Tuning a minibinder against a nucleotidyltransferase substrate binding protein

The target was a nucleotidyltransferase substrate binding protein of the TIGR01987 family, from Ectothiorhodospiraceae, or possibly one domain of it. Its binding site was mostly helical, with many charged side chains, and included a largely hydrophobic loop.

Target sequence: MNDTSPELRRLAQLLDLVQKEDAHLLAVRGRLIPKGTIIDMPWLEATIADDIGADRLEAFSSRFSRMQDTVTDKLIPQLLVAAGEIPMAAIDNLNRAERLNFISSSDTWLEMRRLRNRLVHEYIDDLSEMLPALKKAYAFTDELHNTFKSIADYARSRLGIRV

Starting minibinder, 89 residues: MTLLEAVNAALDEDGLTEKQDRDLIDLYVALRMLQYLEAYVERTGTTDENYKEDIAEKKRDIAEYSRHAAKSNPDNPELVAKAEPYINQ

A model of the two together, with the target as the first chain:
């Protein structure tokens, strides 16, 4: 018999998957936007004009969208369940995660949930809309990473999960 | 046996590939979230738009994730059989 509850086993499996998503997202962000890069329209235009830059931009957008979806729609609710809480509507779960100090602002996380679609679609249609979305995704990648690490640390120390 | 029970059994098996794990976990979470949302609506009678929207979203997610899980786990006939009704909604 497995001593770990089903909910804790599912949280552990999900944390392992998110760790890989986090590592892949950070890696492509570092290649696309090295530290010190000024993210402005000339940089964006030059990046898209280069095949490697364009591929990195698409990979960043895709991995950001995947990590954002996984953390917001899967990891946070599963953490609540594993901690003995009852998850509710997405906005309520984000508000609870904020109260528990796993995220800084539920409003920001809701905005980022909507941003992912614009990041992919606006790349095709309008660079002037793409640029501010890319800046937000760049910065929010740090919040995704920090929230993942915070949840992983909580799961390890308070829930007894090996990650 | 329910789809959720089949997914849980599959997730406890040894030797899953990363894609199998991901597809099954996605489906598991969506099924459990729908279960919690519907139970809350049933118990409280709420008409809150956030619950209606989230339930609809989870139903769409379950259709997509059932398709993914069945495709990545073709050698699990119970999972495939239980997933099929959800794929066609």
């Amino acid at each position: 018999m497995n001593d770990t509850s089903p909910e804790l086993r599912r949280l552990a499996q999900l944390l392992d998957l998110v760790q890989k998503e986090d590592a892949h997202l950070l890696a492509v962000r570092g290649r696309l936007i090295p530290k010190g890069t000024i993210i402005d329209m000339p940089w964006l235009e030059a990046t898209i004009a280069d095949d490697i830059g364009a591929d990195r931009l698409e990979a960043f957008s895709s991995r950001f969208s995947r990590m954002q979806d996984t953390v917001t729609d899967k990891l946070i609710p599963q953490l609540l369940v594993a901690a003995g809480e009852i998850p509710m509507a997405a906005i309520d779960n984000l508000n609870r995660a904020e109260r528990l100090n796993f995220i800084s602002s539920s409003d920001t996380w809701l905005e980022m949930r909507r941003l992912r679609n614009r990041l992919v679609h606006e790349y095709i249609d309008d660079l002037s809309e793409m640029l501010p979305a890319l800046k937000k995704a760049y910065a929010f990648t740090d919040e995704l990473h920090n929230t993942f690490k915070s949840i992983a640390d909580y799961a390890r120390s308070r829930l007894g999960i090996r990650v | 046996m329910t789809l959720l029970e089949a997914v849980n059994a599959a997730l406890d098996e040894d030797g899953l590939t990363e894609k199998q794990d991901r597809d099954l976990i996605d489906l598991y979470v969506a099924l459990r979230m729908l279960q919690y949302l519907e139970a809350y609506v049933e118990r409280t009678g709420t008409t809150d738009e956030n619950y209606k929207e989230d339930i609809a979203e989870k139903k769409r997610d379950i259709a997509e994730y059932s398709r993914h899980a069945a495709k990545s786990n073709p050698d699990n006939p119970e999972l495939v059989a239980k997933a099929e009704p959800y794929i066609n909604q």

In the starting complex, the binder's first helix met the target's Arg9, Arg10 and Gln13. Its second helix ran from the target's Leu17 past Lys74 to the loop at Ile86, Pro87 and Met88, and its third reached the target's Ala89, Asp92 and Arg113. Each design added one or two swaps to the parent, meaning the best design up to that point. All structures and binding outcomes here were computed, and none was measured.

1. Carrying N8D and Y36S, the binder was predicted to attach less firmly than the starting design. In helix 1, the binder's Asn8 had hydrogen-bonded to the target's Arg10, and Asp8 made a salt bridge there while keeping the backbone hydrogen bond. In helix 2, Tyr36 had rested against the target's Val81, Ile86 and Pro87, whereas the small Ser36 reached only Pro87. Losing that hydrophobic cover was a plausible cost, but either swap could have been responsible. Neither was kept.

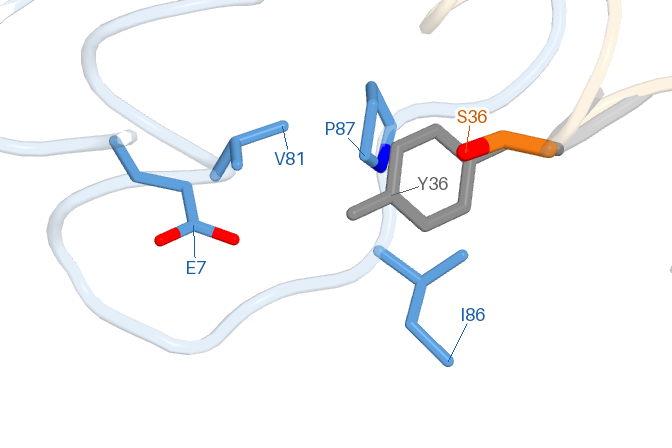
The Y36S swap near the target's Val81, Ile86 and Pro87, with the old side chain in gray, the new one in orange and target residues in blue. Only one of the repeated predictions is pictured each time, with dashes for its possible hydrogen bonds; a bond that most other predictions lack is treated as absent in the text.

2. The next swap was V29Y, and the result was a tighter predicted binder than the parent. Val29, in the binder's second helix, had touched only the target's Lys74. Tyr29 lay against Leu14, Lys74 and Gln78 and hydrogen-bonded to Gln78. The larger side chain probably bridged a space between target helices that valine could not, with a polar group to suit the glutamine. Nearby, the binder's Asp26 gained a salt bridge to the target's Arg66, and its Ile25 traded the target's Arg10, Gln13 and Leu14 for Lys74. This design became the parent.

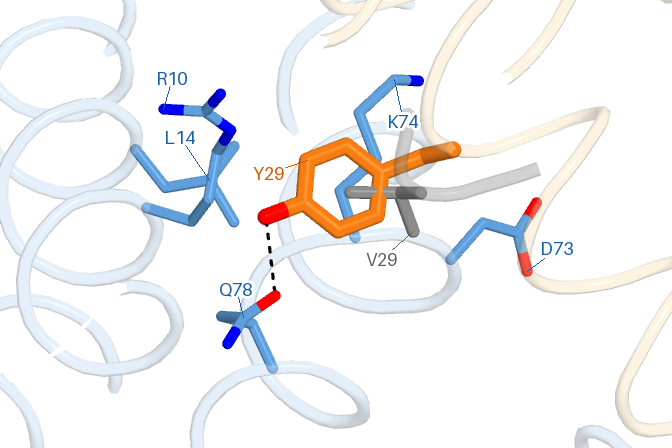
The V29Y swap among the target's Arg10, Leu14, Asp73, Lys74 and Gln78.

3. For L37Y, predicted binding was sharply down. The binder's Leu37, in helix 2, had sat against Ala89 in the target's loop, and Tyr37 touched both Met88 and Ala89. Those contacts did not explain the drop, although a rigid ring with a polar tip may have suited the loop less well than leucine. The parent kept Leu37.

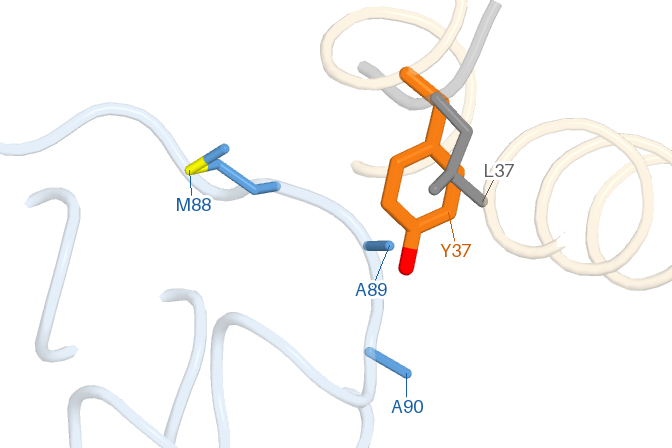
The L37Y swap beside the target's Met88, Ala89 and Ala90.

4. With N8D alone, computed affinity was far lower than the parent's. The binder's Asn8 had made hydrogen bonds to the target's Arg10, one involving the backbone. An aspartate beside an arginine looks attractive on paper, but this variant could not be placed reliably on the target, so its contacts were unknown. The result argued for the neutral amide in this parent, and Asn8 stayed.

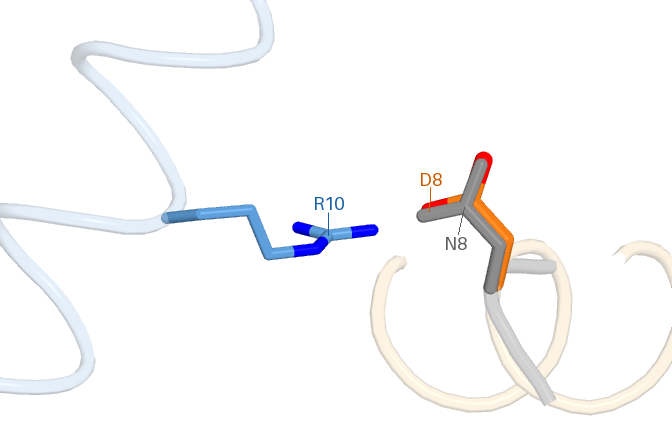
The N8D variant laid onto the parent's pose, beside the target's Arg10.

5. After E13S, the modelled interface was plausibly less stable. Position 13 lay in a binder loop, and neither glutamate nor serine made a lasting contact with the target. Elsewhere, the binder's Ile25 picked up the target's Gln13, which did not account for the loss. An indirect effect on loop shape or overall charge was possible. The swap was dropped.

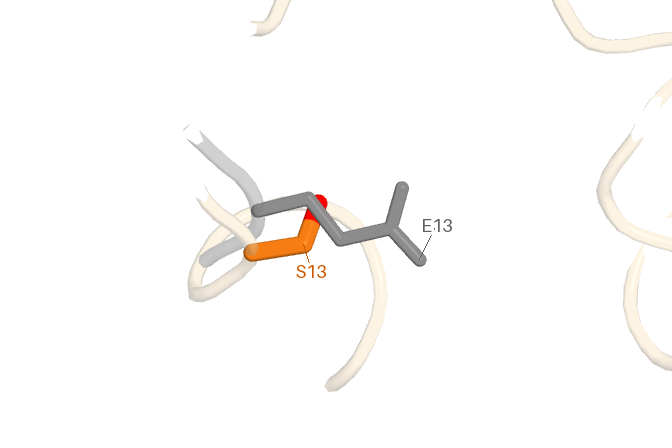
The E13S swap, with no target residue close enough to be drawn.

6. The Y36W variant was predicted to bind much less strongly than the parent. The binder's Tyr36 had covered the hydrophobic patch formed by the target's Val81, Ile86 and Pro87. With tryptophan, no trustworthy arrangement of the complex emerged. The double ring may have been too bulky or differently shaped for the patch, so being aromatic was apparently not enough. Tyr36 remained.

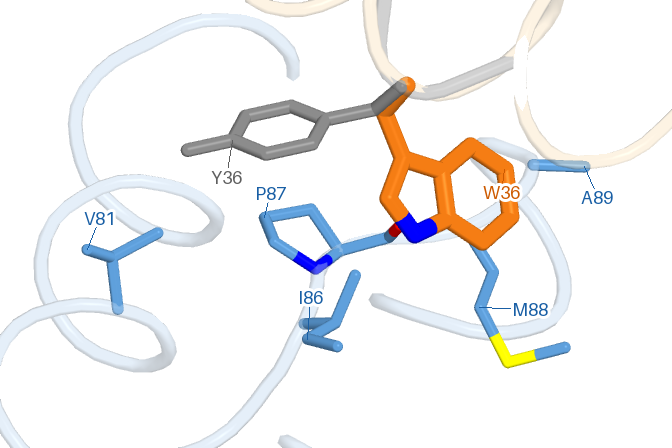
The Y36W variant laid onto the parent's pose, near the target's Val81, Ile86, Pro87 and Met88.

7. Carrying Y36R, the binder was expected to hold the target far less firmly. This swap replaced the ring lying on the target's Val81, Ile86 and Pro87 with a flexible, charged chain, and the binder's placement was again uncertain. Serine, tryptophan and arginine had now all appeared here in losing designs, though serine came with a second swap. Together they suggested that the patch preferred a flat side chain of about tyrosine's size. The parent was unchanged.

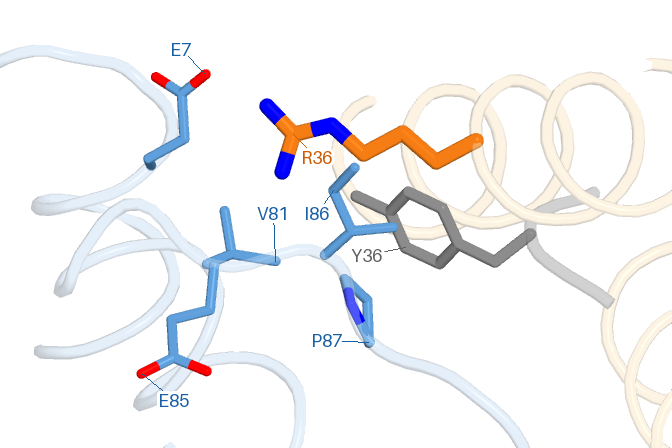
The Y36R swap near the target's Glu7, Val81, Glu85, Ile86 and Pro87.

8. Pairing Y29R with Y51S produced a much looser predicted binder than the parent. The binder's Tyr29 had engaged the target's Leu14, Lys74 and Gln78. Its Tyr51, in helix 3, had leaned on the target's Met88 and Ala89 and hydrogen-bonded to Asp92 and the Ala89 backbone. The variant gave no dependable pose. Removing two rings that each combined packing with hydrogen bonding was a likely cause, but the cost could not be divided between them. Both tyrosines stayed.

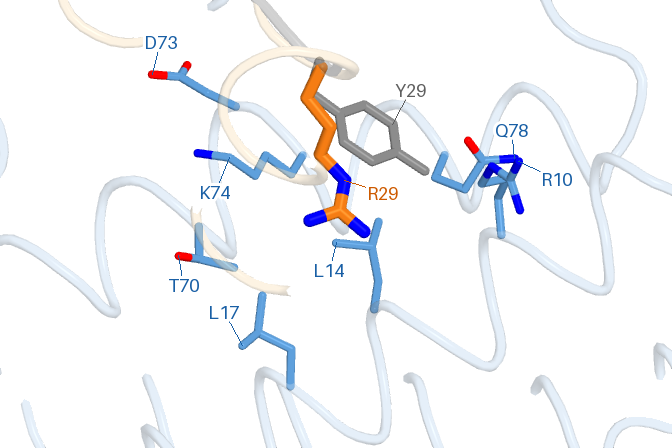
The Y29R swap, with the variant laid onto the parent's pose, near the target's Leu14, Lys74 and Gln78.

9. For D12A with D26Y, predicted binding was about flat. In the binder's first helix, Ala12 gave up the salt bridges that Asp12 had made to the target's Arg9 and Arg10. In its second, Tyr26 lost the bridges to the target's Arg66 and Lys74, but lay against both residues and Leu17 and hydrogen-bonded to Glu21. The binder's Asp54 also gained a salt bridge to the target's Arg113. New contacts may have offset the lost charge pairs, or neither swap mattered much. The parent was retained.

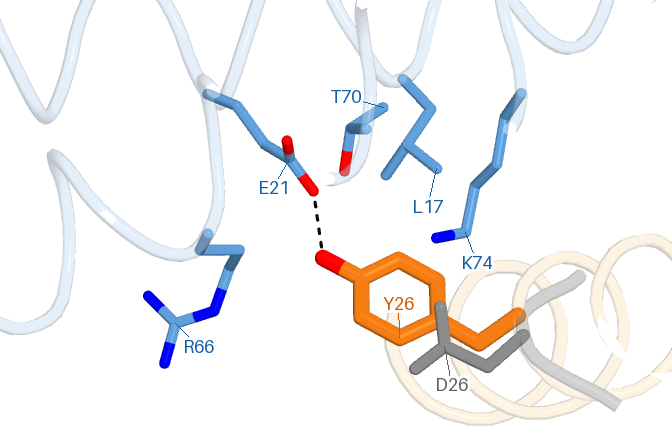
The D26Y swap among the target's Leu17, Glu21, Arg66, Thr70 and Lys74.

10. After I25L and D26E, the computed interface was plausibly less stable. Both were conservative swaps in the binder's second helix. Leu25 kept the target's Leu17 but exchanged Lys74 for Gln13, while Glu26 still touched the target's Lys74 but formed neither of aspartate's salt bridges. The binder's Tyr29 also lost its hydrogen bond to the target's Gln78 and bonded instead to the backbone of Arg10 and Leu11. Small changes in branching and length seemed to have disturbed the neighborhood, though neither swap was isolated. Both were discarded.

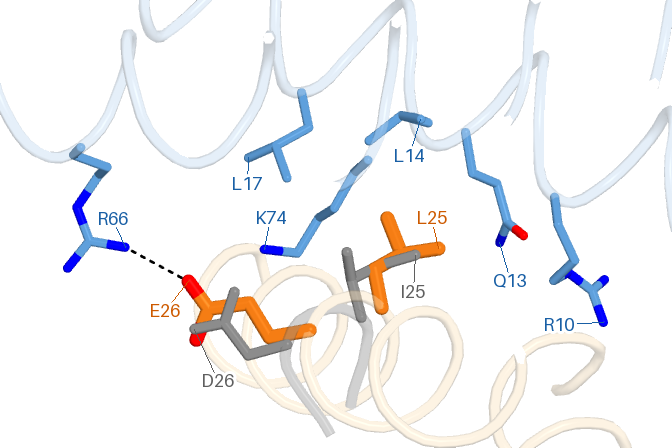
The I25L and D26E swaps near the target's Gln13, Leu17, Arg66 and Lys74.

11. The variant with Y29V and N50D was predicted to bind less strongly than the parent. Back at valine, binder position 29 touched only the target's Lys74, and the binder's Asp26 lost its bridge to the target's Arg66. In helix 3, Asn50 had rested on the target's Ile91, whereas Asp50 only grazed Ala89 and Ile91. Undoing the gain from design 2 probably contributed, and the share due to N50D was unclear. Neither swap went forward.

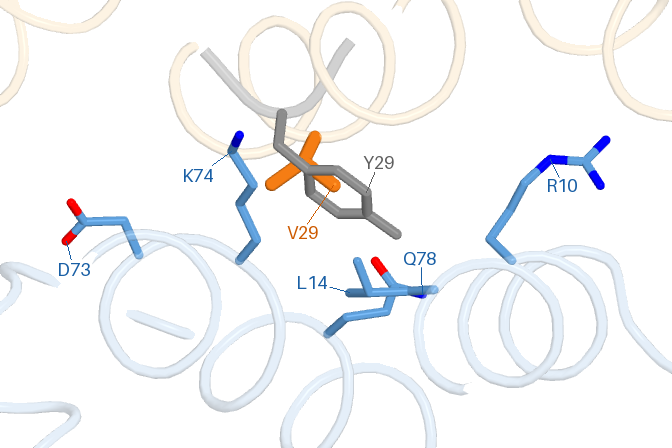
The Y29V swap among the target's Arg10, Leu14, Asp73, Lys74 and Gln78.

12. Carrying N50S, the binder was predicted to attach far less firmly. The shorter Ser50 made only a glancing contact with the target's Ile91, where the binder's Asn50 had sat more closely. Aspartate had weakened the same contact, which suggested that asparagine fitted this spot better than either. Still, so small a contact change did not fully explain so large a drop. Asn50 was kept.

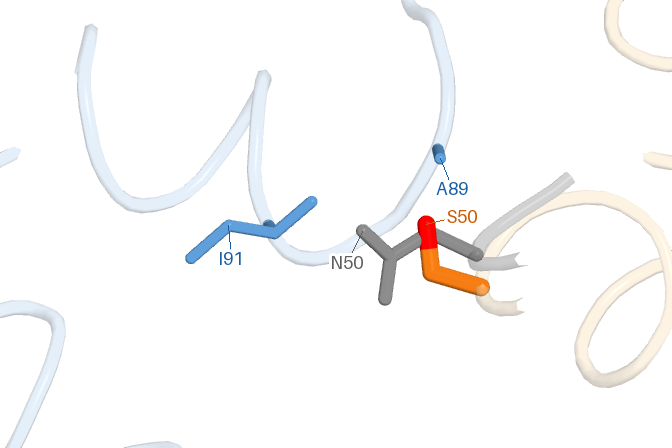
The N50S swap beside the target's Ala89 and Ile91.

13. Combining R22W and D54I gave a binder modelled as about as tight as the parent. The binder's Arg22, in helix 2, had touched the target's Leu17 and formed a salt bridge with Glu21, but it also sat against the like-charged Arg66. Trp22 lay on the target's Leu14 and Leu17 instead. In helix 3, Ile54 replaced a hydrogen bond to the target's Ala90 backbone with packing against Met88. The pose shifted too. Hydrophobic contact and relief from repulsion may have balanced the lost polar bonds, and the parent stayed.

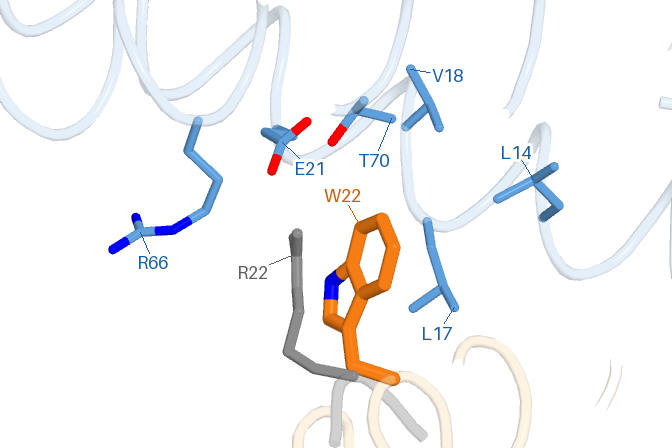
The R22W swap near the target's Leu14, Leu17, Glu21 and Arg66.

14. For K19D with D21L, predicted binding was up. Both positions lay early in the binder's second helix. Asp21 had made no lasting contact, but Leu21 settled against the target's Gln13, and the binder's Glu18 gained packing against the target's Lys20. Position 19 had no steady partner as either lysine or aspartate. Leucine can cover the carbon stem of a polar side chain, which made it the more visible explanation, but an effect of K19D on charge or helix stability could not be excluded. Both swaps were carried forward in the new parent.

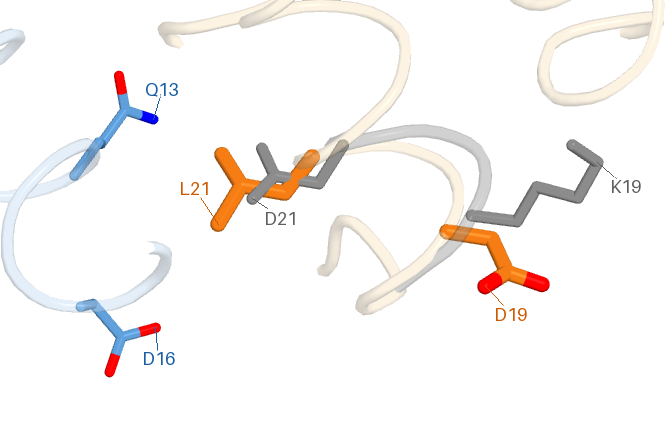
The D21L and K19D swaps near the target's Gln13 and Asp16.

15. With H68R, computed affinity was similar to the parent's. Position 68 sat in the binder's third helix, where neither histidine nor arginine held a contact with the target. The longer, charged side chain apparently had nothing to engage, and the swap was not adopted.

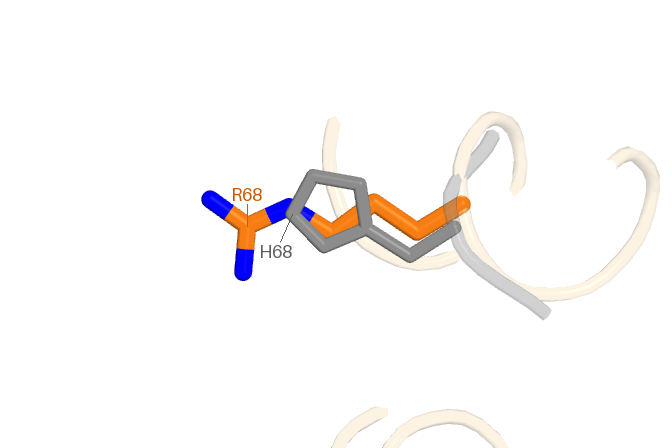
The H68R swap, with no target residue near enough to be drawn.

The best design overall was design 14, which carried K19D, D21L and V29Y. It was predicted to bind far better than the starting design, and its interface was modelled with confidence.

Final sequence: MTLLEAVNAALDEDGLTEDQLRDLIDLYYALRMLQYLEAYVERTGTTDENYKEDIAEKKRDIAEYSRHAAKSNPDNPELVAKAEPYINQ

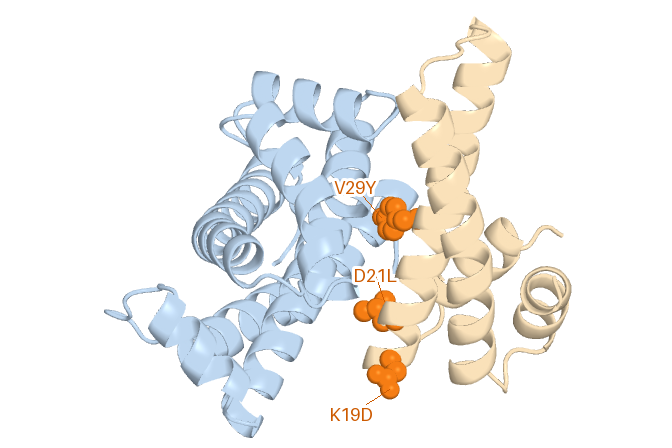
The whole final complex, with the target in pale blue, the binder in pale orange and the side chains that differ from the start as orange spheres.

Taken together, the predictions favored an interface built around the binder's second helix. The clearest gain was a tyrosine at position 29, reaching the target's Leu14, Lys74 and Gln78. Against the target's hydrophobic loop, they favored the binder's Tyr36 and Leu37, with Met33 and Tyr40 adding contacts that were never varied. On helix 3, Asn50 suited the target's Ile91, and Tyr51 linked the target's Met88, Ala89 and Asp92, though it was never swapped alone. A leucine at binder position 21, over the target's Gln13, was favored in company with Asp19.

Facing the target's basic residues, the best design kept a neutral Asn8 and an acidic Asp12 near the target's Arg10, and Ile25 and a short, acidic Asp26 near its Lys74. Those two acids could be exchanged together for alanine and tyrosine with little predicted change. The predictions argued against tryptophan or arginine at binder position 36, tyrosine at 37, aspartate at 8, serine at 13 or 50, and the seemingly mild pairing of I25L with D26E.